# Fitting a nanobody to a TfoX N-terminal domain

This site on a bacterial TfoX N-terminal domain-containing protein posed a mixed chemical problem. Its strands and loops displayed aromatic and aliphatic side chains among charged groups and exposed backbone, so a binder had to cover greasy surface without stranding polar atoms. Every structure and effect described here came from computational prediction, not measurement.

Target: MPKDTFKDYVLEQLSAVPEVHCRPMFSGYGLYLGKNFFGIISDAQLYFRTDDMTSQRYKIAGMKPFAPSDKQVLKNYYEVPVEVLEDRNSLETWAREAASLE

Starting nanobody: QWQLVESGGGLVQAGGSLRLSCTASGFTVEYIIMAWYRQTAGNEREWVAFILPGGDTIYAKSVKGRFTISRDNAKNTVYLQMNSLKPEDTAVYYCATGEGAGFDPSDWDYWGQGTPVTVSS

Computed backbone of the complex, before any changes:
């Protein structure tokens, strides 16, 4: 039975964060905390919303912004490092930060 | 109630410009994905552009470089600046939103009533 294993994995890693859900978006999924859109799942990669300040730790980790096409780059959505994704406590912290940006 | 009202459509000659507006009520455009679609007679609605929280924008290939989606959070309004218009841009233009997003019109929960744009040669 085919299923979206990566999307299910991300939701499992965030299962302790209440009101996290996803909806189809772009060829993947948009992530919401309540009404607040905070992330993107695309091509088995996870991206979180950032601003100029919060993006710094993504950049230091060598992460790139999301590029949905050859010439379109989303400057405010960065790939979540795998070591953050695999540590539920870190992932929760980064997700809540992304969901709280103005 | 979530509502969207488009305006700014009209008749324009090829090569001209128009700016469309989509004013929202019942929710705040800053925190949700907003989209523009267009529809010609007998066809499904075609995606034109998205704007995401944080200000990032994504465009259909047919309009990239000619159209710009933007928003004014103080007016709770999303814009579509359409430059270098071509006759094939003739359509009814709709804004859309919801708690999801996608290229399929069925992925969106709320739609405006549309604003017609005619580009003559």

Numbering ran sequentially along each chain, not by an antibody scheme. Each step made substitutions in the template, the best nanobody up to that point.

## Step 1: Arginine in place of Glu30

Glu30, in CDR1, only grazed the target's Glu102. The arginine variant was predicted to bind more tightly and became the template. Arg30 lay against Glu102 and formed a salt bridge, probably turning repulsion between like charges into attraction.

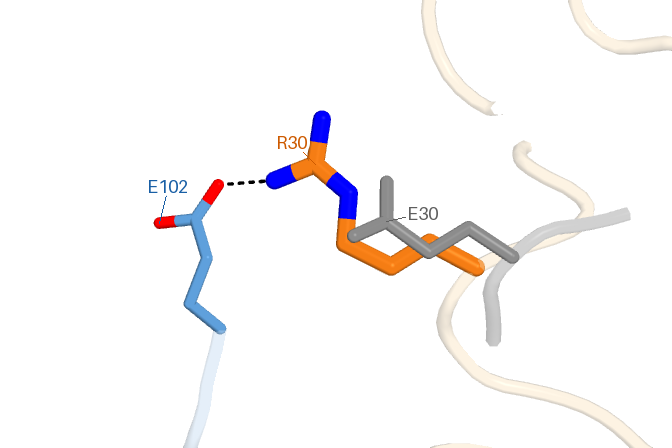
Arginine (orange) in place of Glu30 (gray), with the target's Glu102 in blue. Only one of the repeated predictions is pictured each time, with dashes for its possible hydrogen bonds; the text goes by what most predictions agree on, which may be fewer bonds.

## Step 2: Leucine in place of Gly100

The backbone of Gly100, in CDR3, hydrogen-bonded to the target's Tyr32. With leucine included, the binder was expected to underperform the template, so glycine stayed. Leu100 touched the target's Pro24, but the binder's Tyr31 lost its contact with target Asn36 and its backbone hydrogen bond with target Phe37. The added bulk may have displaced CDR1.

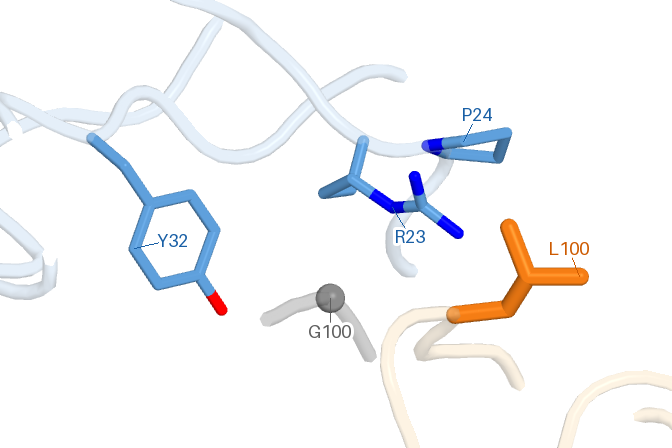
Leucine in place of Gly100, with target Arg23, Pro24 and Tyr32.

## Step 3: Aspartate in place of Gly100

The same glycine, bonded to the target's Tyr32, next became aspartate. This impaired predicted binding and was dropped. Asp100 formed a salt bridge with the target's Arg23, but the Tyr32 bond disappeared. Since greasy and charged replacements both lost ground, the loop probably depended on glycine's size or flexibility.

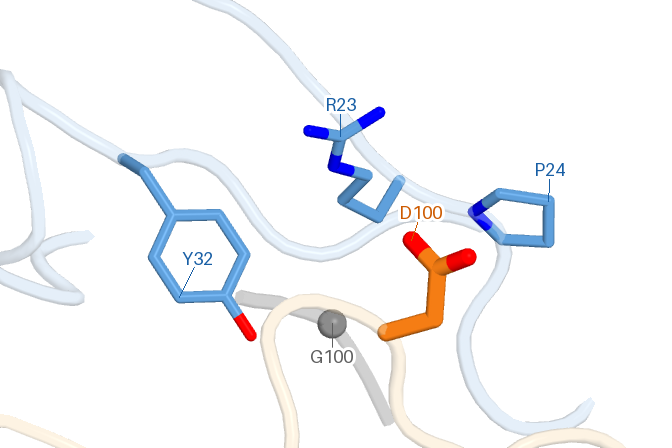
Aspartate in place of Gly100, with target Arg23, Pro24 and Tyr32.

## Step 4: Glycine in place of Ala101

Ala101, in CDR3, rested against the target's Met25. Glycine made for a better predicted binder and was kept. Its backbone hydrogen-bonded with that of target Pro24 and Phe26, suggesting that the loop had settled differently.

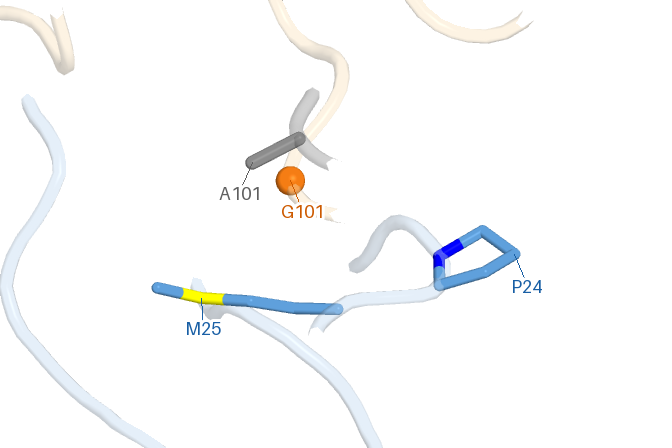
Glycine in place of Ala101, with target Pro24 and Met25.

## Step 5: Proline in place of Ile33, leucine in place of Ile58

Ile33, in CDR1, touched the target's Met25 and Phe37, while Ile58, in CDR2, touched its Phe26 and Leu74. The modelled complex was tighter than the template's, and both substitutions were carried forward.

Pro33 met target Tyr32 and Phe37, and Leu58 added target Pro68 and Gln72 to the isoleucine's partners. The binder's Phe50 also reached target Met25, while its Trp2 left target Lys35. Proline may have stiffened CDR1, and leucine's branching may have fitted better, but their contributions could not be separated.

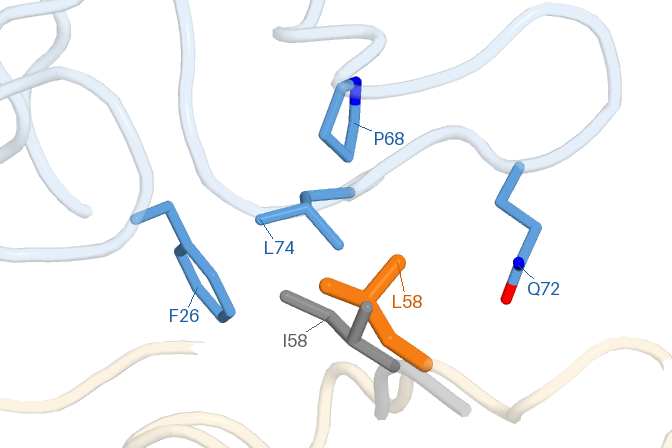
Leucine in place of Ile58, with target Phe26, Pro68, Gln72 and Leu74.

## Step 6: Tryptophan in place of Pro53

Pro53, in CDR2, nestled against the target's Phe37 and Arg49, its backbone hydrogen-bonded to target Tyr77. With tryptophan present, the binder was expected to fall far below the template, which stayed unchanged. No reliable binding arrangement emerged, probably because the indole overfilled a space suited to proline's compact ring.

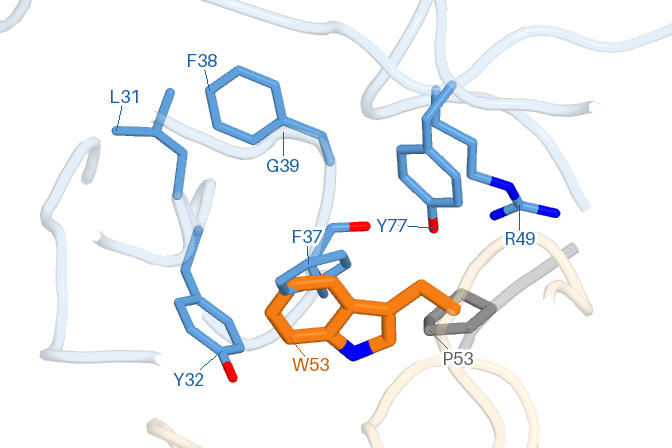
Tryptophan in place of Pro53, overlaid on the earlier pose, with target residues including Phe37, Arg49 and Tyr77.

## Step 7: Tryptophan in place of Gly54

Gly54, in CDR2, made a backbone hydrogen bond to the target's Asn76. Tryptophan severely impaired predicted binding and was discarded. The variant could not be placed with confidence. The turn may have lacked room for the ring or needed a backbone shape that favored glycine.

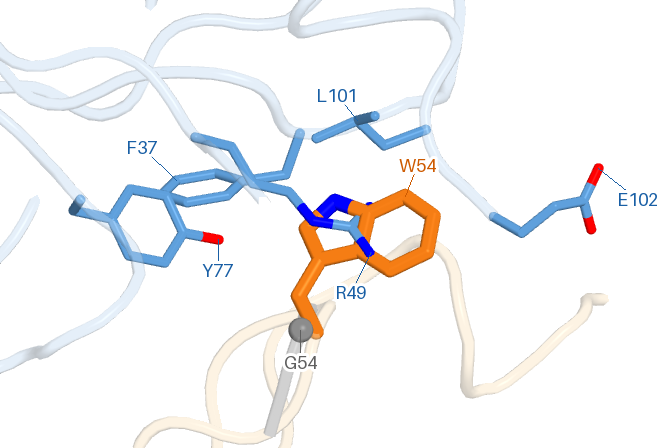
Tryptophan in place of Gly54, overlaid on the earlier pose, with target Phe37, Arg49, Tyr77, Leu101 and Glu102.

## Step 8: Glutamate in place of Pro53

Pro53, beside the target's Phe37, Arg49 and Tyr77, now became an acid. This made for a far worse predicted binder with no dependable pose, so proline stayed. Glutamate could in principle pair with Arg49, but burying a charge and losing proline's shape probably cost more.

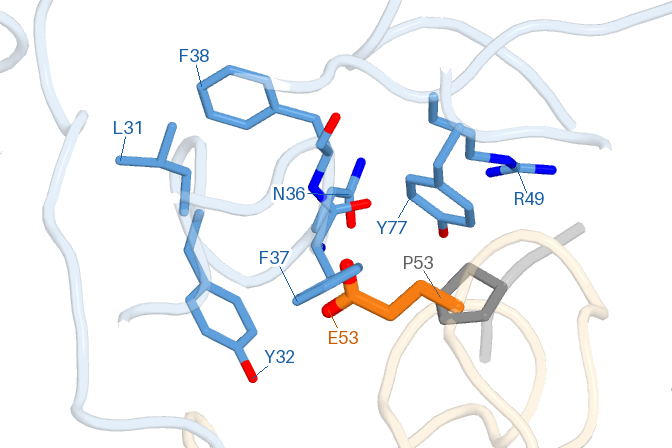
Glutamate in place of Pro53, overlaid on the earlier pose, with target residues including Phe37, Arg49 and Tyr77.

## Step 9: Tryptophans in place of Phe50 and Gly102

Phe50, in CDR2, contacted the target's Met25 and Phe26, and Gly102, in CDR3, just brushed Phe26. The variant was predicted to bind less tightly, and neither substitution was kept.

Trp50 held only Phe26, while Trp102 reached target Met25 and Phe37. The binder's Trp2 regained target Lys35, but its Leu58 lost target Leu74. The large rings may have crowded the interface, though neither could be blamed alone.

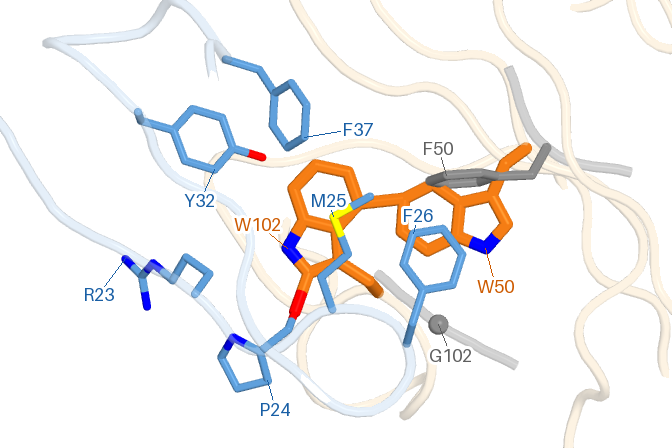
Tryptophans in place of Phe50 and Gly102, with target residues including Met25, Phe26 and Phe37.

## Step 10: Phenylalanine in place of Leu52

Leu52, in CDR2, sat among the target's Met25, Phe37 and Tyr77. With phenylalanine included, the binder was expected to outbind the template, and so replaced it. Phe52 kept those partners and added target Phe26 and Leu74, probably filling the hydrophobic hollow more completely. Nearby, the binder's Asp56 traded target Tyr77 for Lys75, and its Phe50 lost Met25.

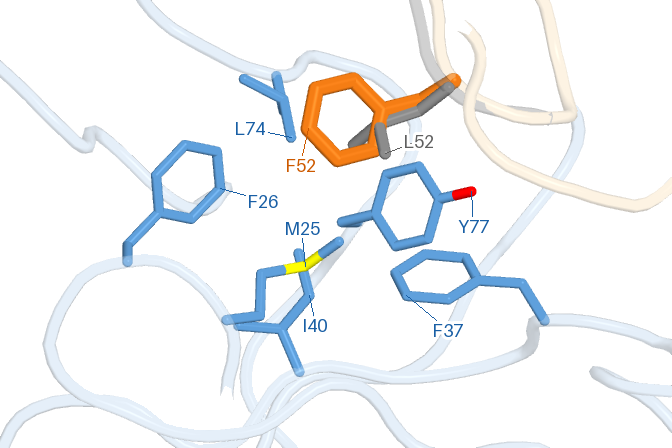
Phenylalanine in place of Leu52, with target Met25, Phe26, Phe37, Ile40, Leu74 and Tyr77.

## Step 11: Valine in place of Phe50, aspartate in place of Gly101

Phe50 leaned on the target's Phe26, and Gly101 bonded to the backbone of target Pro24 and Phe26. Together the substitutions improved predicted binding, and both entered the template.

Val50 still touched Phe26, whereas Asp101 had no lasting target partner. The binder's Trp47 and Ile32 gained target Phe26 and Tyr32 respectively, while its Pro33 lost a contact with target Met25 and its Gly100 lost the Tyr32 bond. The smaller valine may have let the surfaces resettle, but neither substitution was tested alone.

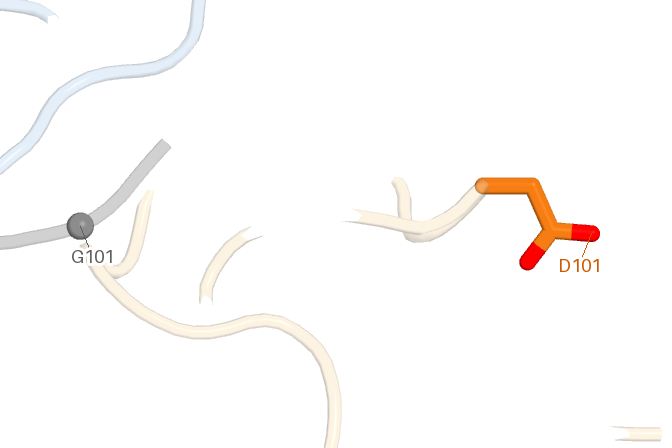
Aspartate in place of Gly101, with the old binder overlaid on the new pose and no target residue near enough to draw.

## Step 12: Tryptophan in place of Pro33, phenylalanine in place of Leu58

Pro33 touched the target's Tyr32 and Phe37, and Leu58 its Pro68, Gln72 and Leu74. The aromatic pair made for a far worse predicted binder and was rejected. Its placement was uncertain, and either ring, or both, may have been too bulky.

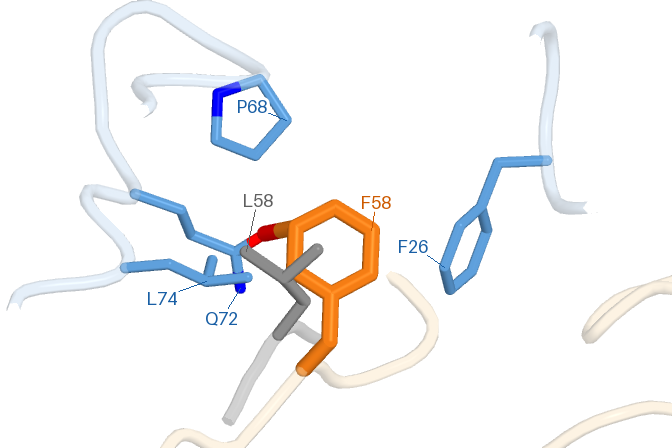
Phenylalanine in place of Leu58, with target Phe26, Pro68, Gln72 and Leu74.

## Step 13: Valine in place of Phe52

Phe52 now contacted the target's Met25, Phe37, Leu74 and Tyr77. The valine complex was computed to be less tight, so phenylalanine stayed. Val52 reached only target Phe26 and Tyr77. The binder's Pro33 regained Met25, but its Trp47 lost Phe26. As with leucine, a smaller side chain seemed to underfill the hollow.

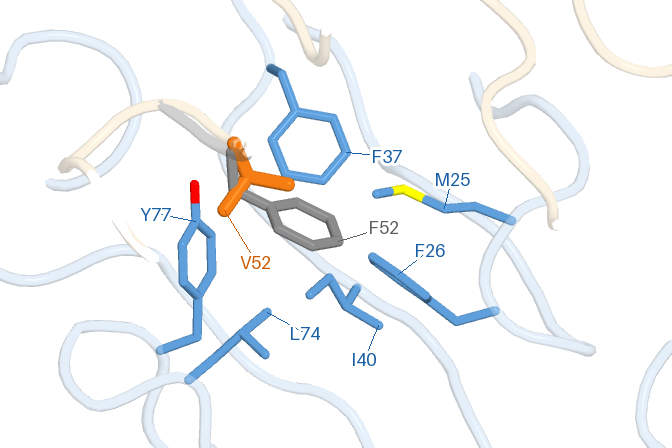
Valine in place of Phe52, with target Met25, Phe26, Phe37, Ile40, Leu74 and Tyr77.

## Step 14: Glutamate in place of Pro53, tryptophan in place of Leu58

Pro53 lay against the target's Phe37 and Arg49, and Leu58 against its Pro68, Gln72 and Leu74. Carrying both substitutions, the binder was expected to trail the template by a wide margin and was set aside. No trustworthy pose emerged. Glutamate alone had been very damaging in step 8, so tryptophan's share remained unknown.

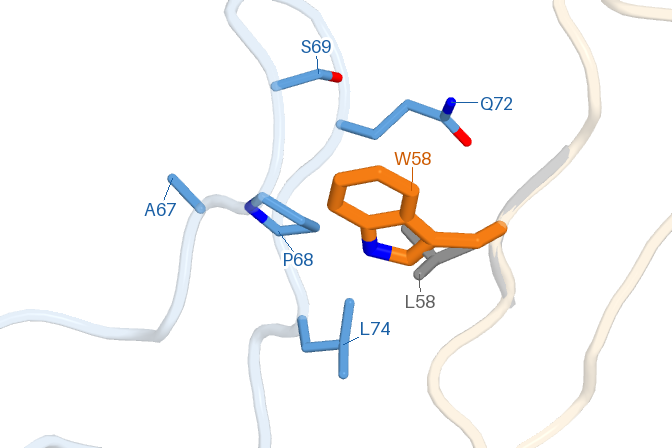
Tryptophan in place of Leu58, overlaid on the earlier pose, with target Ala67, Pro68, Ser69, Gln72 and Leu74.

## Step 15: Arginine in place of Tyr59

Tyr59, in CDR2, hydrogen-bonded through its backbone to the target's Gln72. Arginine made essentially no difference to predicted binding, and tyrosine stayed. Arg59 preserved the bond, although the binder's Lys64 lost contact with Gln72. A main-chain interaction probably depended little on the side chain.

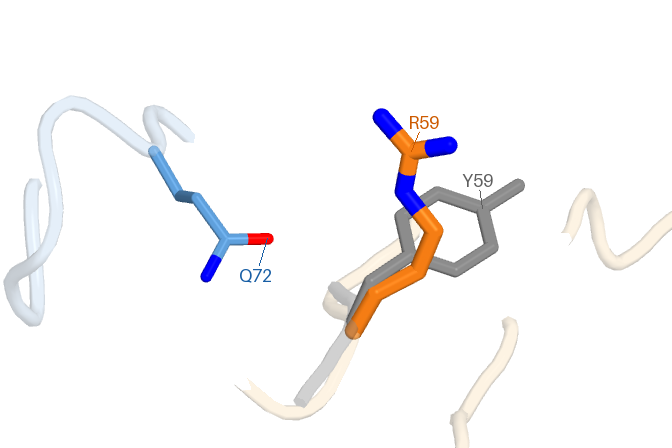
Arginine in place of Tyr59, with target Gln72.

## Step 16: Serine in place of Pro33, phenylalanine in place of Val50

Pro33 met the target's Tyr32 and Phe37, and Val50 its Phe26. The pair made for a far worse predicted binder, without a convincing pose, and was dropped. Earlier templates had tolerated Phe50, which cast suspicion on polar, flexible serine, though this step did not isolate it.

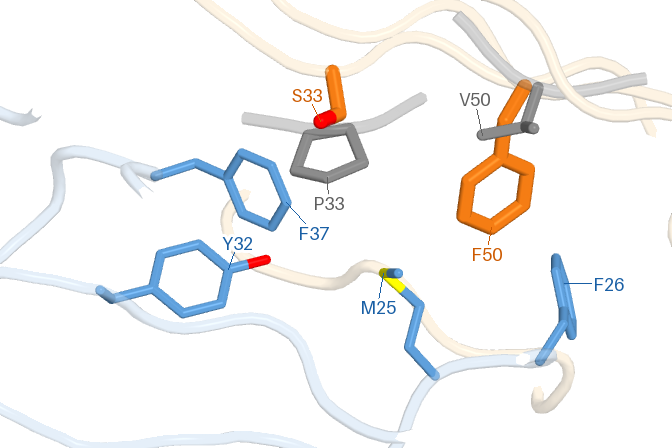
Serine in place of Pro33 and phenylalanine in place of Val50, with target Met25, Phe26, Tyr32 and Phe37.

## The resulting design

The template from step 11 was the best overall, with far better predicted binding than the start and a confidently modelled interface. It carried Arg30, Pro33, Val50, Phe52, Leu58 and Asp101.

Final nanobody: QWQLVESGGGLVQAGGSLRLSCTASGFTVRYIPMAWYRQTAGNEREWVAVIFPGGDTLYAKSVKGRFTISRDNAKNTVYLQMNSLKPEDTAVYYCATGEGDGFDPSDWDYWGQGTPVTVSS

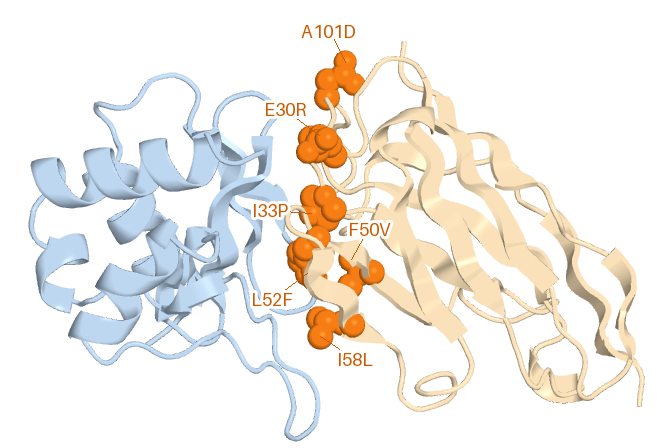
The final complex, with the target pale blue, the binder pale orange and side chains that differ from the start as orange spheres.

## What the predictions favored

CDR2 carried much of the modelled interface. The predictions favored an aromatic ring at binder position 52, amid the target's Met25, Phe37, Leu74 and Tyr77, followed by compact Pro53 and Gly54. They also favored a positive charge at position 30, facing target Glu102, and glycine at 100. Modest nonpolar side chains at 33, 50 and 58 suited the site, although that evidence came only from paired substitutions. The binder's Tyr31, Asp56, Glu99 and Asp109 supplied polar contacts but were never varied, while position 59 tolerated arginine.

The changes to avoid were bulk or negative charge at 53 and 100, a large ring at 54, and a smaller side chain at 52. Replacing Pro33 or enlarging 50, 58 or 102 also looked risky, with less certain blame. A new contact, even a salt bridge, did not by itself ensure better predicted binding.